Researcher: The binder covers a largely helical surface of an IraD/Gp25-like domain-containing protein from Cardinium, where aromatic and aliphatic side chains lie alongside charged ones and a short strand.

The target sequence is: MEENYALNVGWKFPPFFNYHSNAVEMVRGLRAIKESLMILMRTRVGERIMEDDYGCDLTPLAFQPLDLNLETFMVNNIKQAIADHEPRVEVYQVQLTTPTDGEGVIAMHIRYKVRKWGIEDMLQYVYQP

The starting design, an 86-residue minibinder, is: SVFGRAIQKLTVALVNLSDNGELNEETIPALQKELREWLAEEFLEEKRQAGRLDSEEGRAAVEAYLQLQLRIFDEIFAAVVRELNQ

Predicted complex (target, then binder):
């Protein structure tokens, strides 16, 4: 085990301890946020007994073709659900696509900025009604 | 700082590889090499612009400091990989 070289060299070098702990904190934070978003997307509104507004209502996608009106409605619902329940991010884009051979399957690409570090990230969520 | 930016880069890049199922014995050393090279290039350019490479004594001091940064970078890189494998 080596000593902290910044302290031993006497040069104004960034403290090793701070960078190490900050990197681990960031890893844990980015993973926790992505998991939180995945849970939100897969939870139907009303599914949680004690949090009846928690979740994202995706059921309209199961009952009609994905046209521009439905897409706009669902994009706004997804953005609102995330704004209400995952405050650590700012969503700047939601895209819905229907794979050619995936009848009834809708792929959602949610692009967001993690506020604490200013890092952009993306979640792909596949909805299968 | 250059070093702080390098640490942010390694963290984001390793998380992205992990999320994509691409964190493995081939991608880990390749990313580490790429980012070490980036750190070295950016640090030396910063010191060149500050005039720190104009004398032999300055060049030697800058090189010693760079080697210290790379050592610490490697330790943090390994720590992030271990965190992602838990």
């Amino acid at each position: 085990m080596e000593e902290n070289y910044a302290l031993n060299v006497g040069w104004k070098f960034p403290p090793f301890f701070n960078y190490h702990s900050n990197a681990v904190e960031m890893v844990r934070g980015l993973r926790a946020i992505k998991e939180s978003l995945m849970i939100l997307m897969r939870t139907r509104v009303g599914e949680r007994i004690m949090e009846d507004d928690y979740g994202c209502d995706l059921t309209p996608l199961a009952f009609q073709p994905l046209d521009l009106n439905l897409e706009t409605f669902m994009v706004n619902n997804i953005k609102q659900a995330i704004a209400d329940h995952e405050p650590r991010v700012e969503v700047y884009q939601v895209q819905l696509t229907t794979p050619t051979d995936g009848e009834g399957v809708i792929a959602m690409h949610i692009r967001y900025k993690v506020r604490k570090w200013g890092i952009e990230d993306m979640l792909q969520y596949v909805y299968q009604p | 700082s250059v070093f702080g930016r390098a640490i942010q880069k390694l963290t984001v890049a390793l998380v992205n590889l992990s999320d994509n199922g691409e964190l493995n014995e081939e991608t880990i050393p390749a990313l580490q090499k790429e980012l070490r090279e980036w750190l070295a290039e950016e640090f030396l350019e910063e010191k060149r612009q500050a005039g720190r490479l104009d004398s032999e004594e300055g060049r030697a001091a800058v090189e010693a400091y760079l080697q210290l940064q790379l050592r610490i970078f490697d330790e943090i890189f390994a720590a992030v990989v271990r965190e992602l494998n838990q």

Modeller: The binder meets that surface with its first and third helices. All structures and binding effects here are computed, not measured. Each round is compared with the parent sequence, meaning the best design so far.

Researcher: Would G4L/Y65M be preferred over the starting design?

Modeller: No, the starting design is predicted to bind better. Binder Y65, in helix 3, lies against target W11 and F13 and hydrogen-bonds to the backbone of target K12. Methionine keeps none of this, and leucine at binder position 4 finds no lasting partner where glycine grazed target Y19. Losing the aromatic ring may be the cost, but the substitutions are not tested separately.

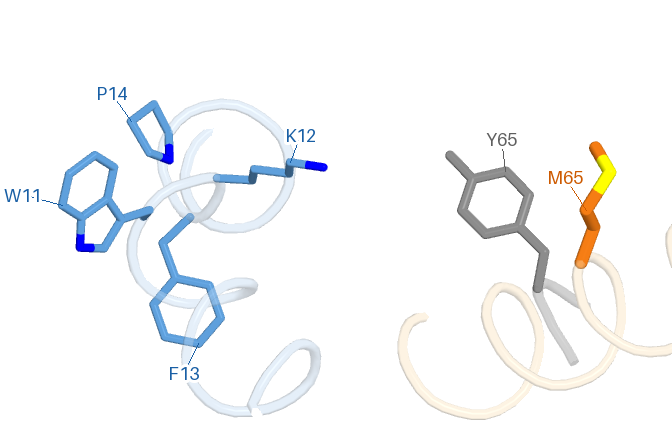
Y65M beside target W11, K12, F13 and P14, with the old side chain gray, the new one orange and target residues blue. Throughout, dashed lines are the polar contacts of just the one model drawn; the text goes by what most predictions agree on, which may be fewer bonds.

Researcher: What happens to affinity when Q86W is introduced?

Modeller: Predicted affinity holds steady. The binder's terminal glutamine makes a backbone hydrogen bond to target R31, while tryptophan settles on nothing. That bond appears dispensable.

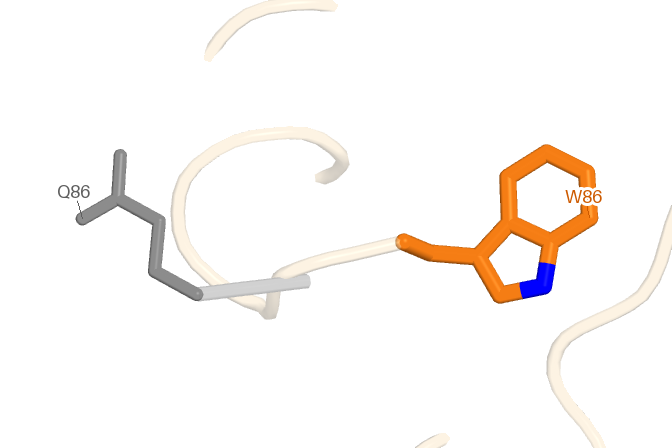
Q86W, with no target residue close enough to be drawn.

Researcher: Would ordering V12T give me a better binder?

Modeller: No, a worse one is predicted. Both side chains rest on target I119, but threonine replaces a methyl with a hydroxyl, which probably suits that nonpolar neighbour poorly. Elsewhere, packing on target F16 increases and binder Y65 loses its hydrogen bond.

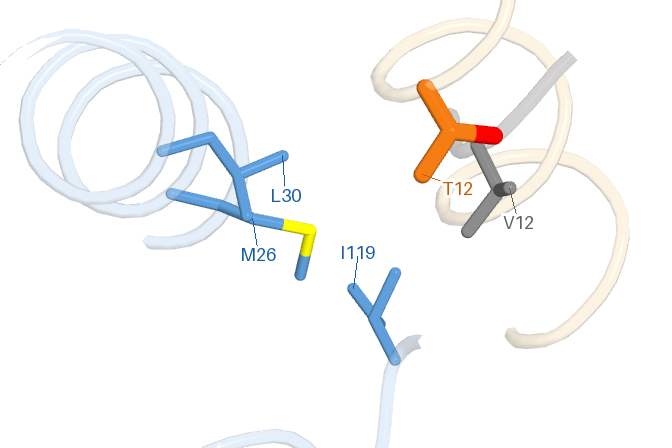
V12T with target M26, L30 and I119.

Researcher: Is A61L preferable to the parent sequence?

Modeller: No, neither is predicted to bind better. Leucine keeps alanine's contact with target W11 and also reaches target V9, but the extra packing brings no evident benefit.

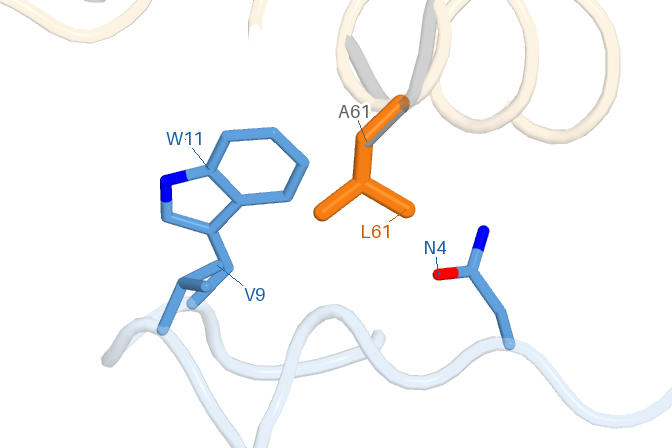
A61L with target N4, V9 and W11.

Researcher: How does affinity respond to A61M/L68E?

Modeller: It stays about level in the predictions. Methionine still meets target W11, and glutamate touches target F13 where leucine had no stable contact. Again, a larger residue at binder position 61 comes without a gain.

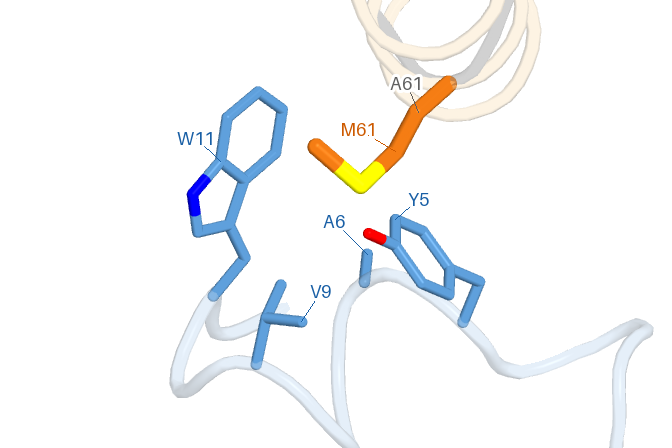
A61M with target Y5, A6, V9 and W11.

Researcher: Would I get a better binder with R71K/E75G?

Modeller: No, expect an equivalent one. Lysine drops arginine's salt bridge to target E2, and glycine only brushes target F16, where glutamate packed. Binder A79 also leaves target H20. These contacts seem to contribute little overall.

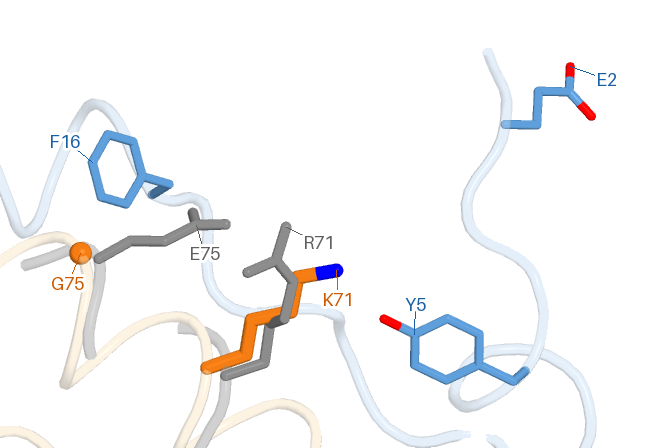
R71K/E75G with target E2, Y5 and F16.

Researcher: Would D19P engage the target better than the parent sequence?

Modeller: No, the parent sequence is predicted to bind better. Binder D19 forms a salt bridge with target K34, despite lying near the negative target D121. The variant cannot be placed reliably. Proline removes the charge and lacks a backbone amide hydrogen, so it may both forfeit the bridge and disturb helix 1.

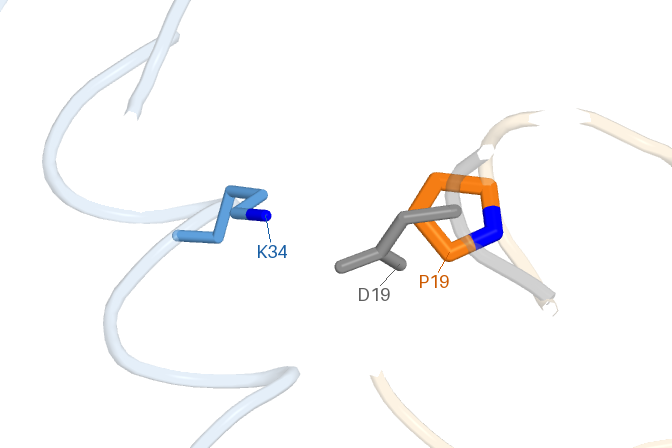
D19P laid onto the parent sequence's pose, beside target K34.

Researcher: What does Q8N do to affinity?

Modeller: Computed affinity falls. Glutamine lightly touches target M26, W117 and I119, and the shorter asparagine no longer reaches W117. Binder Y65 loses its hydrogen bond and binder E83 leaves target V27, although packing on target F16 grows. Reach may matter here, even with such light contacts.

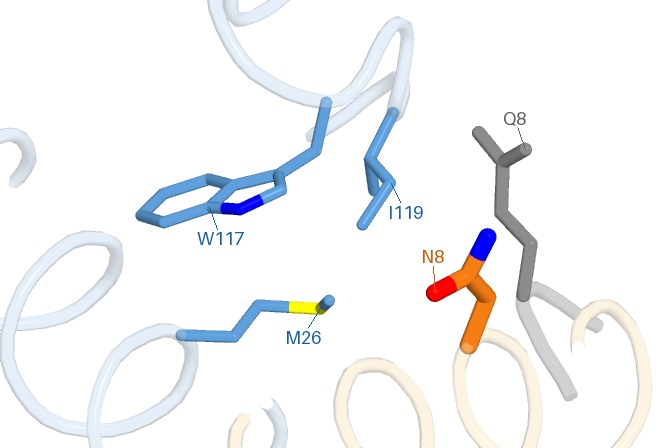
Q8N with target M26, W117 and I119.

Researcher: Would ordering R71F/I76F improve on what I have?

Modeller: No, it is predicted to be a worse binder. In the parent sequence, R71 pairs with target E2, and I76 nestles among target F16, Y19 and H20. The variant's placement is uncertain. Since the salt bridge was lost harmlessly earlier, crowding at position 76 is a plausible cause, though it is not isolated.

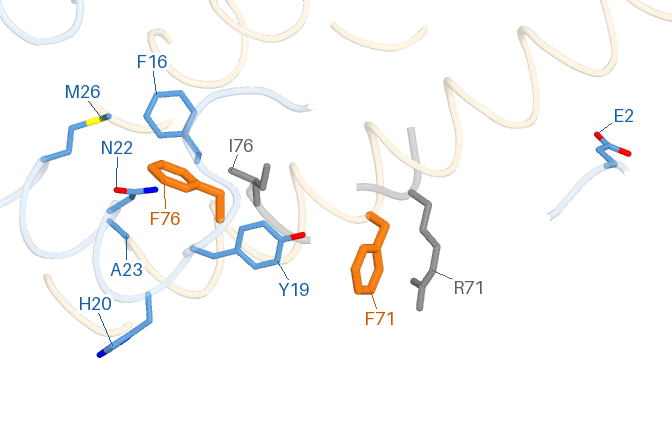
R71F/I76F with target residues including E2, F16, Y19 and H20.

Researcher: Would F3S/I7Q be preferred over the parent sequence?

Modeller: No, the parent sequence is predicted to bind far better. Binder F3 and I7 both cover target Y19, and F3 also meets target P14. With polar replacements, no dependable binding arrangement emerges. This suggests the patch needs nonpolar cover, without showing which position matters more.

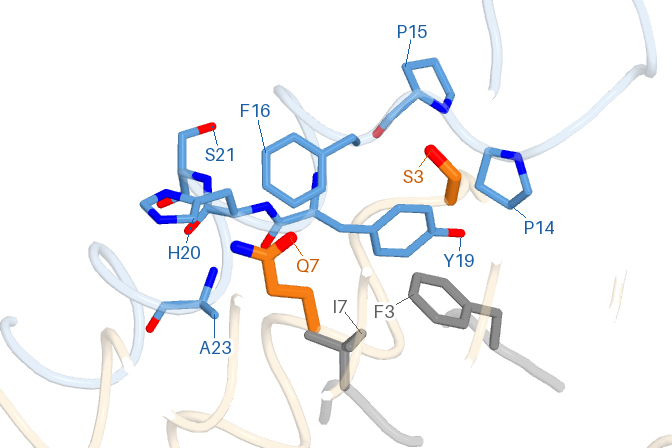
F3S/I7Q laid onto the parent sequence's pose, near target P14, Y19 and A23.

Researcher: What happens to affinity with I72H?

Modeller: Modelled affinity holds steady. Histidine leans on target F16 as isoleucine does. Binder F3 gains contact with that ring too, and binder Q8 gains a hydrogen bond to the backbone of target W117, while binder Y65 loses its own. No substitution has been carried forward so far.

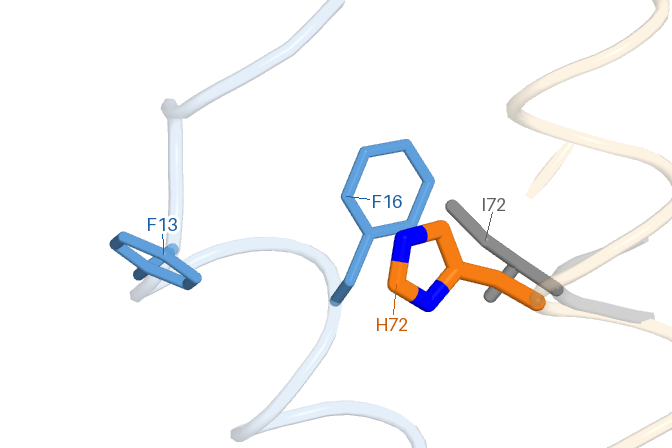
I72H with target F13 and F16.

Researcher: Would F3M give me a better binder?

Modeller: Yes, a better one is predicted, and it becomes the parent sequence. Methionine keeps target Y19 but releases P14, and binder I7 now reaches target A23. A flexible nonpolar chain may let helix 1 seat more comfortably. The gain comes despite binder A79 leaving target H20, and binder Y65 losing both target W11 and its hydrogen bond, so that bond looks inessential.

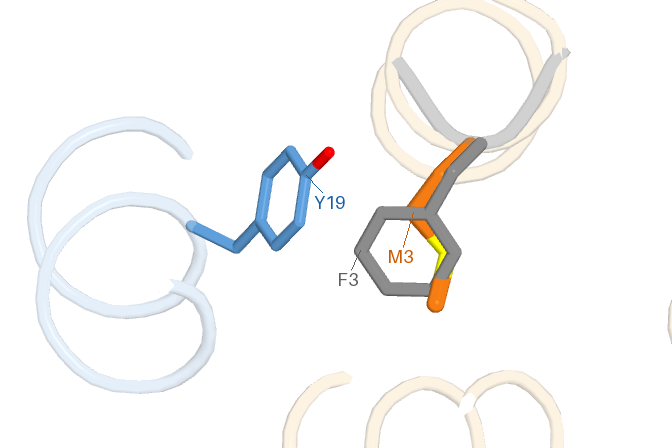
F3M with target Y19.

Researcher: Is N16R preferred over this new parent sequence?

Modeller: Yes, it is predicted to bind better and is kept. Asparagine only skims target D121, whereas arginine hydrogen-bonds to the backbone of target E120. A long, positive side chain plausibly suits this acidic strand. The binder also shifts, with its D19 close to the like-charged target D121, so the new bond may not be the whole explanation.

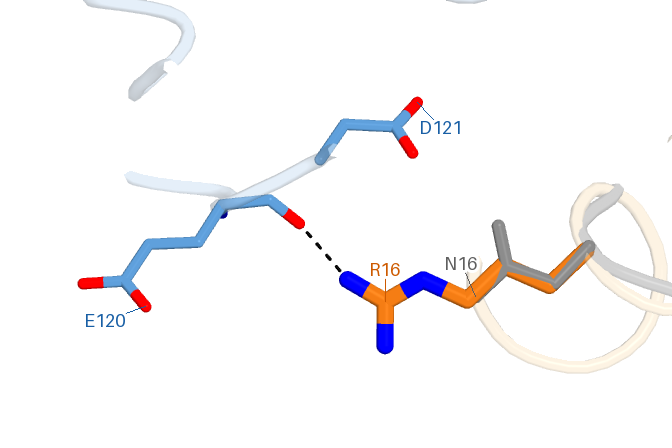
N16R with target E120 and D121.

Researcher: How does affinity change with I7V/T11V?

Modeller: Predicted affinity rises, and both substitutions join the parent sequence. Binder V7 sits on target Y19 and A23. Binder V11 retains threonine's contacts with target M26 and V27 and adds A23. Exchanging a hydroxyl for a methyl probably suits this greasy surface, mirroring V12T, but neither substitution can take the credit alone.

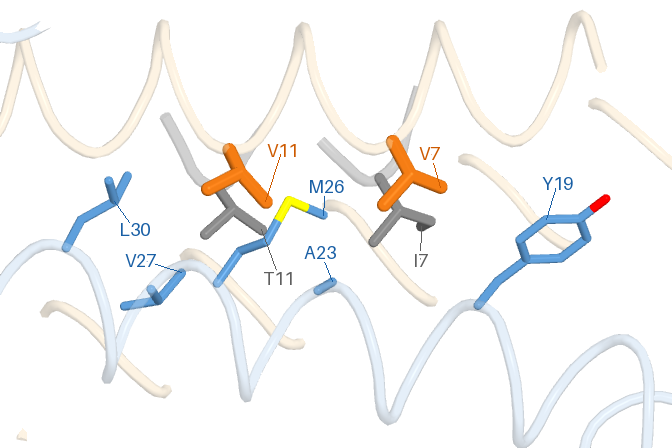
I7V/T11V with target Y19, A23, M26, V27 and L30.

Researcher: Would ordering R16K give me a better binder than I have now?

Modeller: No, an equivalent one is expected, so arginine stays. Lysine loses the hydrogen bond to target E120 and has no persistent contact. Their shared positive charge may therefore matter more than that particular bond.

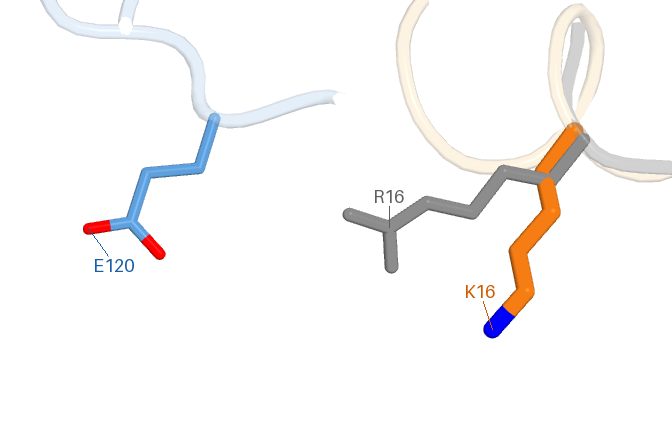
R16K with target E120.

Researcher: Would Q8S be favored for engaging the target?

Modeller: No, the parent sequence is predicted to bind better. Its Q8 now packs against target M26 and I119, while serine scarcely reaches M26. As with asparagine, the side chain seems too short to span the target's helix and strand.

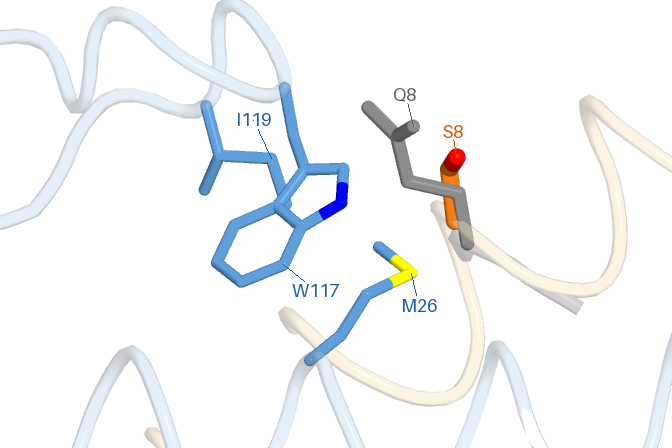
Q8S with target M26, W117 and I119.

Researcher: What happens to affinity when L84A is introduced?

Modeller: Predicted affinity falls. Leucine presses against target V27 and R31, while alanine offers only a backbone hydrogen bond to R31. Binder V80 also loses target V27. Binder S18 gains a hydrogen bond to target R31, and binder D19 moves clear of target D121, but these apparently cannot replace the nonpolar packing.

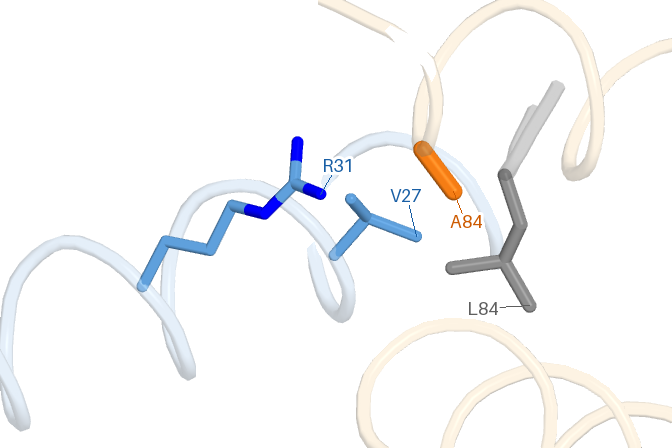
L84A with target V27 and R31.

Researcher: Would V7M/E83D be a better binder to order?

Modeller: No, a far worse one is predicted. Methionine keeps target Y19 but loses A23. Aspartate preserves glutamate's salt bridge to target R28, yet gives up its packing on target V27 and R28 and its backbone hydrogen bond to target R31. Either substitution could be responsible, and keeping the charge pair does not rescue the variant.

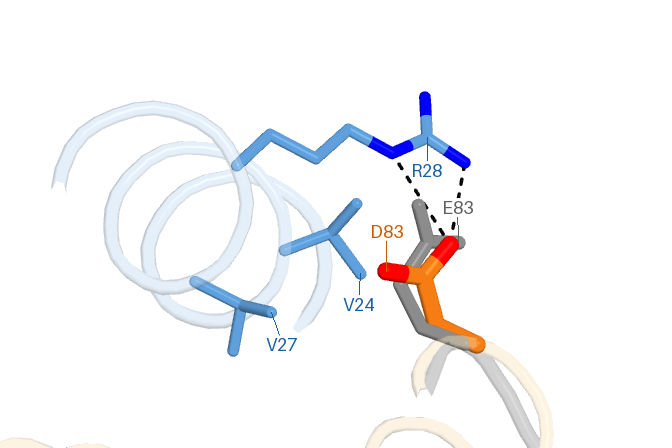
E83D with target V24, V27 and R28.

Researcher: Which design ranks best overall?

Modeller: The one carrying F3M/I7V/T11V/N16R, which has a confidently modelled interface and is predicted to bind far better than the start.

Its sequence is: SVMGRAVQKLVVALVRLSDNGELNEETIPALQKELREWLAEEFLEEKRQAGRLDSEEGRAAVEAYLQLQLRIFDEIFAAVVRELNQ

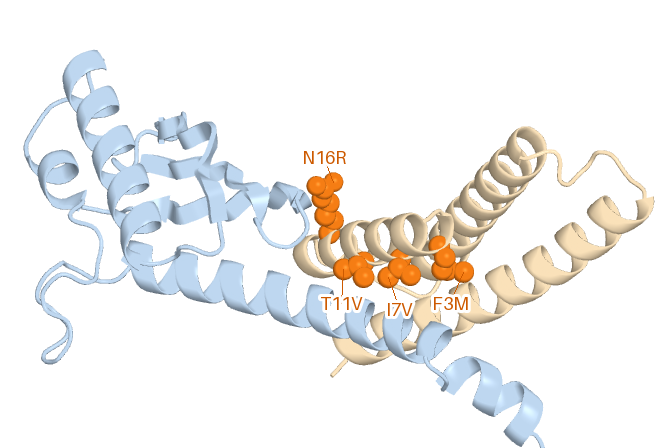
The whole final complex, with the target pale blue, the binder pale orange and side chains that differ from the start as orange spheres.

Researcher: What does this target want from a binder?

Modeller: The predictions favor a nonpolar face on helix 1, with binder M3, V7, V11 and V15 along target Y19, A23, M26 and V27, and binder V12 on target I119. Beside that face they favor glutamine's reach at position 8, a positive side chain at 16 near the acidic strand, and aspartate at 19 opposite target K34. On helix 3, they support keeping binder I76 among the target's aromatic rings, and binder V80, E83 and L84 around target V27, R28 and R31, though the evidence for 76 and 83 comes from paired substitutions and 80 is never varied.

Binder positions 61, 72 and 86 tolerate the substitutions tried. The predictions argue against making the nonpolar face polar, shortening the side chains at 8 or 84, and putting proline at 19.